# Side-chain changes in a nanobody against a Massilia DUF2195 family protein

The target was a DUF2195 family protein from Massilia, possibly a single domain of it.

Target sequence: MMVIRSKLIQSAVLAVLGGGAAVSSAHAGEVTFQNSLRACVTITDVKISTQANLVLASTNIQMRKSIAECRCLSAVANYTSSVDAGGVRDVLQSGSIVLLSGGAKTFVLASDPTSVANKRVQVTLSCAGPL

Starting nanobody, numbered sequentially like the target: QVKLQQSGGGLVQPGGSLRLSCAASESVSNILNRGWYRQAPGNQRELVATILGNGGTYYADSVKGRFTISRDNAKNTVYLQMNNLEPGDTAVYYCNLLILSPSGRIEPYWGQGTQVTVSS

All structures and outcomes came from a predictive model, not from measurement, and real binding may differ.

## Design 1

Asn54Met in CDR2 improved the modelled interface over the starting nanobody and became the reference. Asn54 had hydrogen bonded to target Ser66 and the target Leu100 backbone, whereas methionine simply lay against Ser66. Binder Leu32 gained a backbone hydrogen bond with target Ala75 and contact with target Val76 and Leu100, which may have outweighed lost packing at binder Thr50, Tyr58 and Leu98.

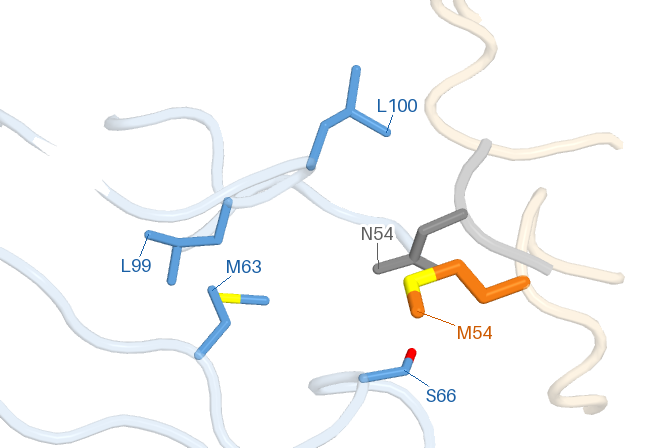
Asn54Met near target Ser66 and Leu100, with the old side chain gray, the new one orange and target residues blue. Only one of the repeated predictions is pictured each time, with dashes for its possible hydrogen bonds; some don't hold up in repeat predictions, and the text doesn't count them.

## Design 2

Met54Arg with Pro108Arg in CDR3 scored far below the reference. Met54 had rested on target Ser66, and Pro108 had only grazed target Leu131. With two long, positive side chains introduced, the model found no reliable binding arrangement, and either could have been responsible.

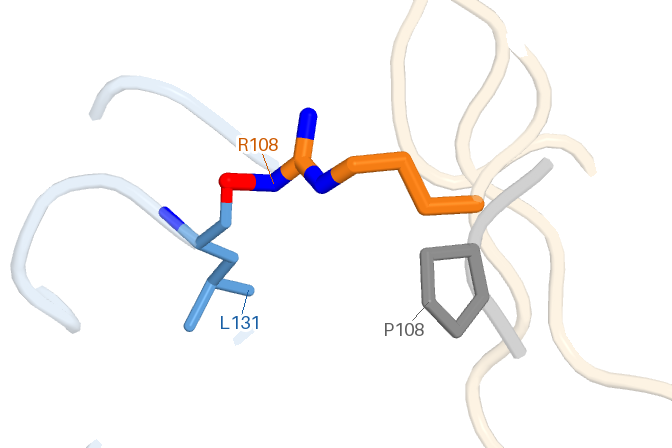
Pro108Arg beside target Leu131.

## Design 3

With Leu32Val in CDR1 and Gly56Gln in CDR2, predicted binding was much weaker, and the nanobody could not be placed with confidence. Leu32 had covered target Ala75, Val76, Val98 and Leu100, a nonpolar patch that valine may be too short to span. Glutamine also added bulk where Gly56 had skimmed target Ala68.

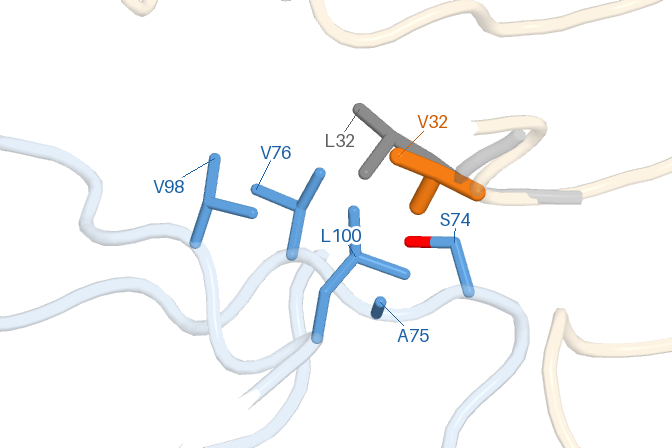
Leu32Val on the reference pose, near target Ala75, Val76, Val98 and Leu100.

## Design 4

Leu32Trp and Met54Leu brought a large predicted loss. Both kept nonpolar character, yet no dependable complex emerged. Tryptophan may have crowded the patch around target Val98, or branched leucine may have fitted against target Ser66 less well than flexible methionine.

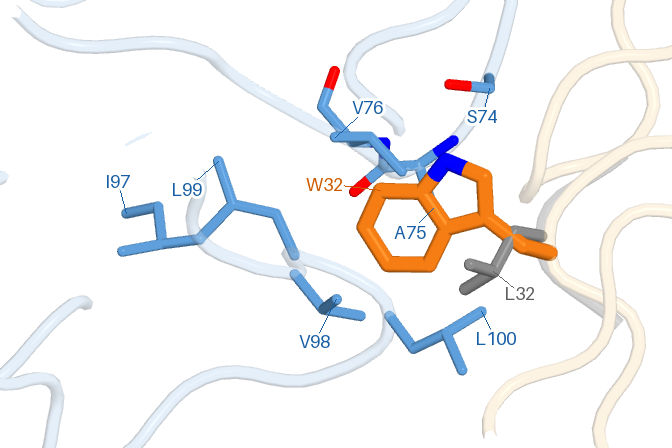
Leu32Trp on the reference pose, near target Val76, Val98 and Leu100.

## Design 5

The design carrying Leu32Ser and Met54Lys was far less likely to bind, by the model. Serine removed most of the hydrocarbon that had met target Val76 and Val98, while lysine put a positive charge at the position beside target Ser66. The pose was uncertain, and the two effects could not be separated.

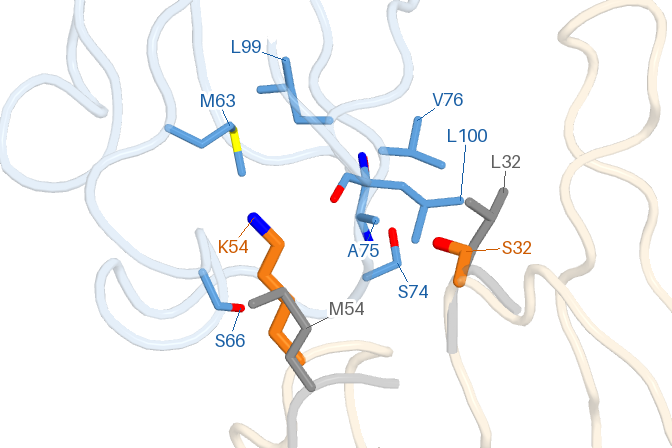
Leu32Ser and Met54Lys on the reference pose, near target Ser66, Val76 and Leu100.

## Design 6

After Leu100Tyr and Pro108Asp, both in CDR3, the modelled interface deteriorated sharply. Binder Leu100 had leaned on target Val98, and Pro108 had lain at the edge of target Leu131. The bulkier ring or the loss of proline's rigidity may have disturbed the loop, but no trustworthy structure was available to check.

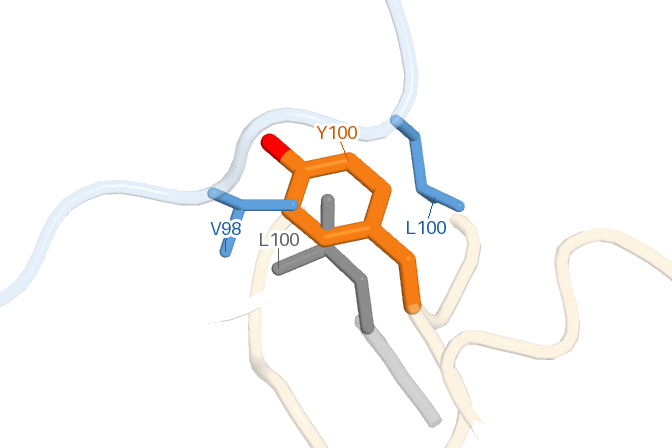
Binder Leu100Tyr on the reference pose, near target Val98 and Leu100.

## Design 7

Ile31Leu in CDR1 with Leu98Ala in CDR3 scored below the reference. Residue 31 brushed target Leu100 both before and after, while shortening residue 98 removed light contacts with target Ser74 and Val76. Binder Leu32 and Ile106 picked up contact with target Leu131, but hydrogen bonds from binder Asn33 and Tyr37 to the backbones of target Leu73 and Leu131, respectively, disappeared. These indirect losses may explain the decline.

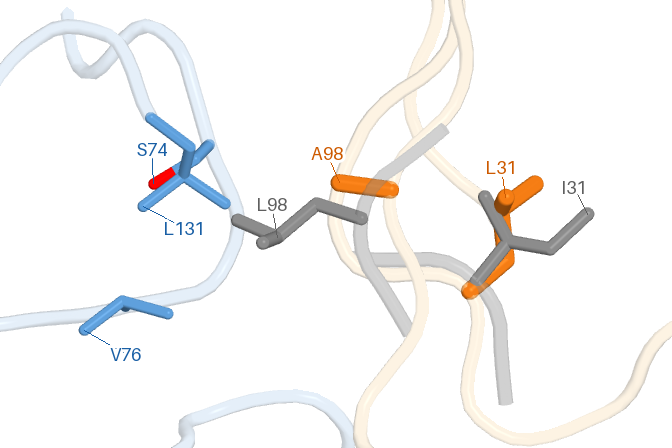
Leu98Ala and Ile31Leu, with target Ser74, Val76 and Leu131.

## Design 8

Leu100Asp alone made predicted binding much weaker, leaving no credible pose. The binder's leucine had provided a nonpolar contact with target Val98. Aspartate holds its charge close to the backbone, which may have suited neither that surface nor the shape of CDR3.

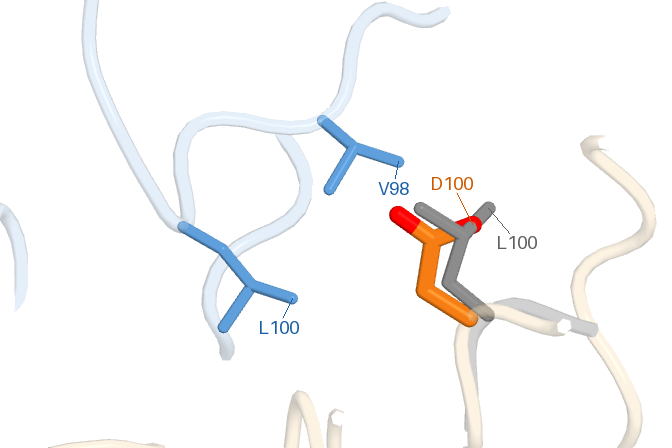
Binder Leu100Asp on the reference pose, near target Val98 and Leu100.

## Design 9

A large predicted loss followed Leu32Phe with Tyr58Gly in CDR2. Phenylalanine put a rigid ring where leucine had fitted against target Ala75, Val76 and Val98, and glycine removed the ring that had rested on target Leu73. Either could explain why the model no longer settled on a complex.

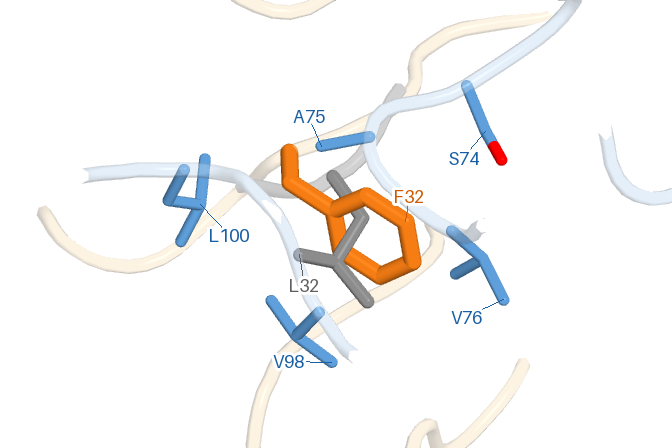
Leu32Phe on the reference pose, near target Ala75, Val76, Val98 and Leu100.

## Design 10

Arg34Met in CDR1 with Met54Asp gave a predicted gain, and this design became the reference. Neither side chain at 34 made steady contact with the target. Asp54 hydrogen bonded to target Ser66 and touched target Leu100, consistent with a short hydrogen-bond acceptor suiting the serine hydroxyl.

Binder Thr50 regained target Leu73, and Tyr58 packed against and hydrogen bonded to target Arg71. Meanwhile, binder Leu32 gave up the contacts it had gained in design 1. An indirect contribution from Met34 could not be excluded.

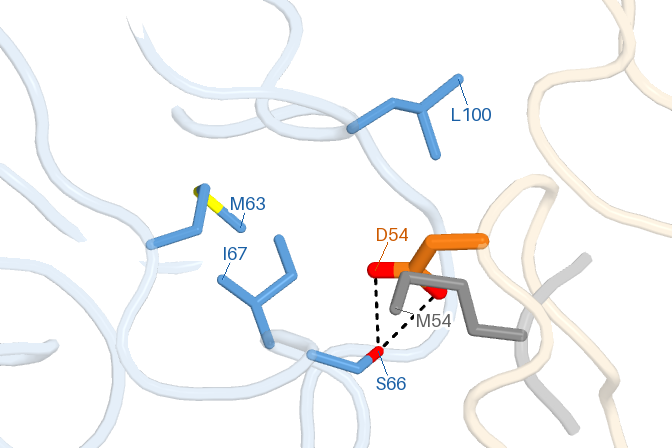
Met54Asp near target Ser66, Ile67 and Leu100.

## Design 11

Leu52Ser in CDR2 left the nanobody far less likely to bind, by the model. Leu52 had bridged target Ile67 and Ala68, in a helix, and Ser74 and Ala75, in a loop. Serine was probably too small to fill this space, and no well-defined complex remained.

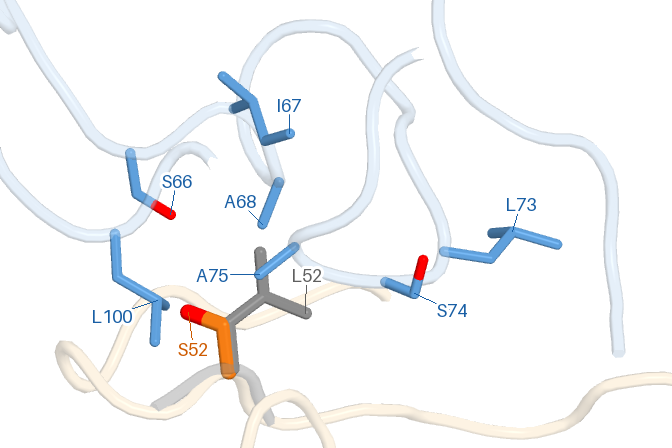
Leu52Ser on the reference pose, near target Ile67, Ala68, Ser74 and Ala75.

## Design 12

The modelled interface deteriorated greatly with Asn33Met in CDR1 and Gly53Val in CDR2. Asn33 had sat against target Ser74, and Gly53 had lightly touched target Leu100. Losing the polar amide or restricting the flexible glycine backbone could each have been costly, though the pose was too uncertain to tell.

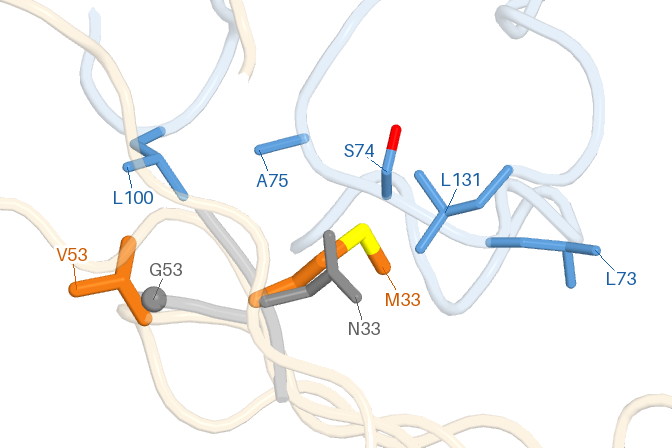
Asn33Met and Gly53Val on the reference pose, near target Ser74, Ala75 and Leu100.

## Design 13

Leu52Asn scored far below the reference and yielded no reliable structure. Asparagine is close to leucine in size, so the result suggested that the space between target Ala68 and Ala75 needed substantial nonpolar surface, which a short amide could not supply.

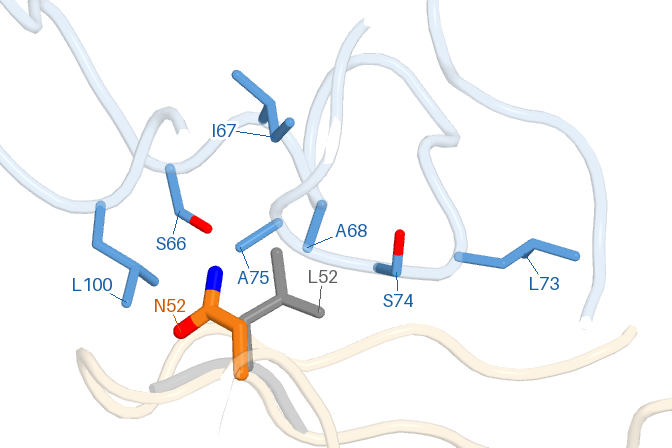
Leu52Asn on the reference pose, near target Ile67, Ala68, Ser74 and Ala75.

## Design 14

Predicted binding was much weaker with Leu32Gly and Tyr58His. Glycine removed the side chain that had met target Ala75 and Val98. Histidine offered a smaller, more polar ring where Tyr58 had hydrogen bonded to target Arg71 and packed against Arg71 and Leu73. The model gave no firm placement, and the cost of each change remained unknown.

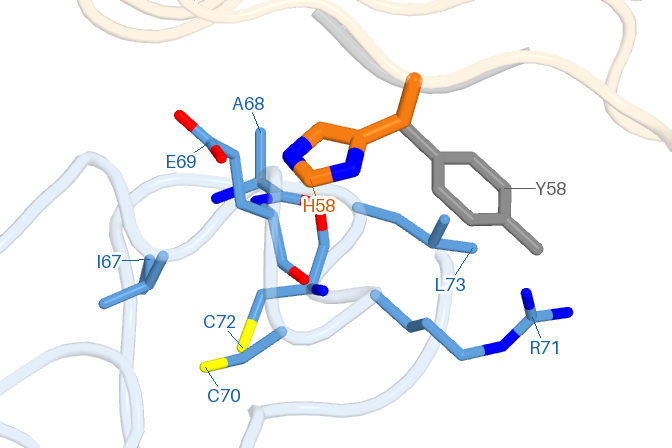
Tyr58His on the reference pose, near target Arg71, Cys72 and Leu73.

## Design 15

Gly56Thr produced a large predicted loss. Glycine had only skirted target Ser66 and Ala68, while threonine packed against both and hydrogen bonded to Ser66. However, binder Asp54 lost its packing on Ser66, and binder Thr50 lost a hydrogen bond to the target Leu73 backbone. The added side chain may have displaced CDR2, although the contacts did not fully explain the size of the drop.

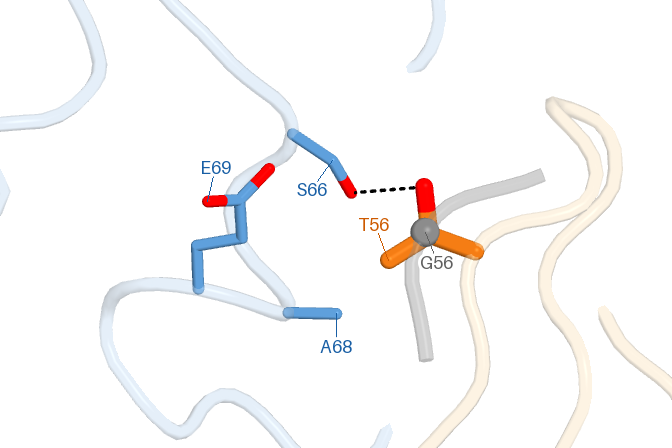
Gly56Thr near target Ser66, Ala68 and Glu69.

## Design 16

Leu52Tyr with Leu100Glu improved the modelled interface, and both were carried into the new reference. Tyr52 lost target Ile67 but kept Ala68, Ser74 and Ala75, and added hydrogen bonds to the backbones of target Cys72 and Ser74. Binder Glu100, like the leucine in the preceding reference, made only marginal contact with target Val98.

Binder Asn33 gained a hydrogen bond to the target Ala75 backbone, and framework Tyr37 engaged target Leu131. Binder Thr50 lost target Leu73, and Asp54 no longer packed on target Ser66. Tyrosine's combination of ring and hydroxyl plausibly drove the gain, but it was never tested alone.

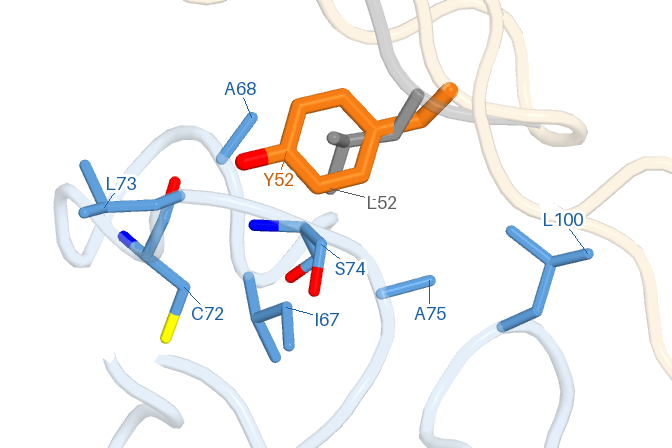
Leu52Tyr near target Ala68, Cys72, Ser74 and Ala75.

## Design 17

Leu32Arg with Tyr58Asp was much less likely to bind, by the model, and had no convincing pose. Arginine brought charge to the position facing nonpolar target Val98. Aspartate might in principle have paired with target Arg71, but it lacked the ring that had covered both Arg71 and Leu73.

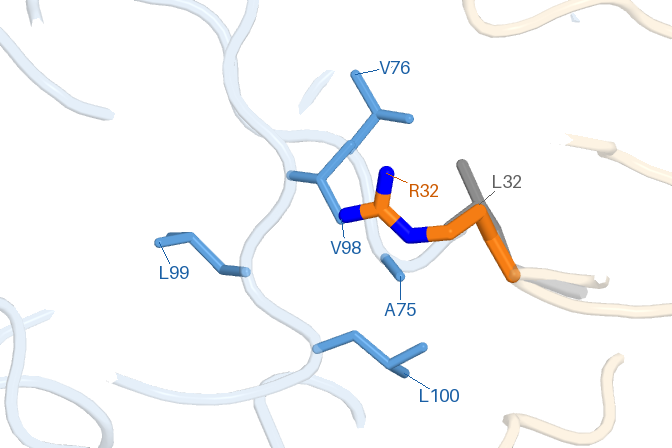
Leu32Arg on the reference pose, near target Val76, Val98 and Leu100.

## Design 18

Tyr52Phe with Tyr58Phe scored far below the reference. Removing the two hydroxyls shifted the modelled binding: Phe52 lost the backbone hydrogen bonds and moved onto target Arg71 and Leu73, while Phe58 made no lasting contact. Framework Tyr37 and Arg45 lost hydrogen bonds to target Leu131, and binder Asp61 lost its salt bridge with target Arg71. At least one hydroxyl therefore appeared to hold the nanobody in register.

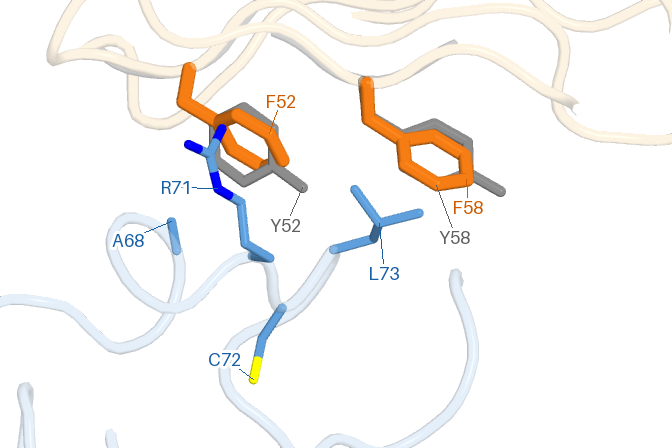
Tyr52Phe and Tyr58Phe, with the reference nanobody laid onto the new pose, near target Ala68, Arg71, Cys72 and Leu73.

## The best design and what the target favored

Design 16 was the best overall, carrying Arg34Met, Leu52Tyr, Asn54Asp and Leu100Glu. It scored far above the starting nanobody, and its interface was modelled with confidence.

Final sequence: QVKLQQSGGGLVQPGGSLRLSCAASESVSNILNMGWYRQAPGNQRELVATIYGDGGTYYADSVKGRFTISRDNAKNTVYLQMNNLEPGDTAVYYCNLLIESPSGRIEPYWGQGTQVTVSS

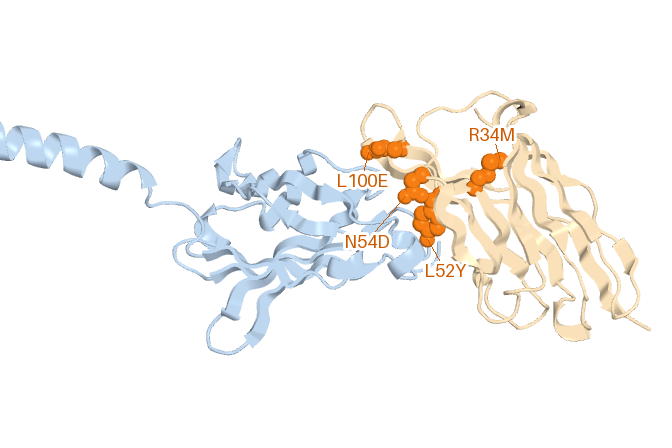
The final complex, with the target pale blue, the nanobody pale orange and side chains differing from the start as orange spheres.

The predictions favored a binder centered on the target loop from Arg71 to Ala75. Binder position 52 called for a sizeable nonpolar surface, with the best design using tyrosine that also bonded to the target backbone. Binder Asn33 bonded to the same loop, Tyr58 and Leu47 covered target Leu73, and Asp61 paired with target Arg71.

Around this core, the best design placed aspartate at 54 against target Ser66, and aliphatic Leu32 and Ile106 against target Val98. Binder Tyr37, Arg45, Leu98 and Trp110 held the target's terminal Leu131 through hydrogen bonds and packing.

Single changes argued against serine or asparagine at binder position 52, threonine in place of Gly56, and aspartate at 100, although glutamate there was tolerated alongside Tyr52. Every replacement of Leu32 or Tyr58 also fared poorly, but always with a second change, so the predictions favored keeping them without showing that either was indispensable.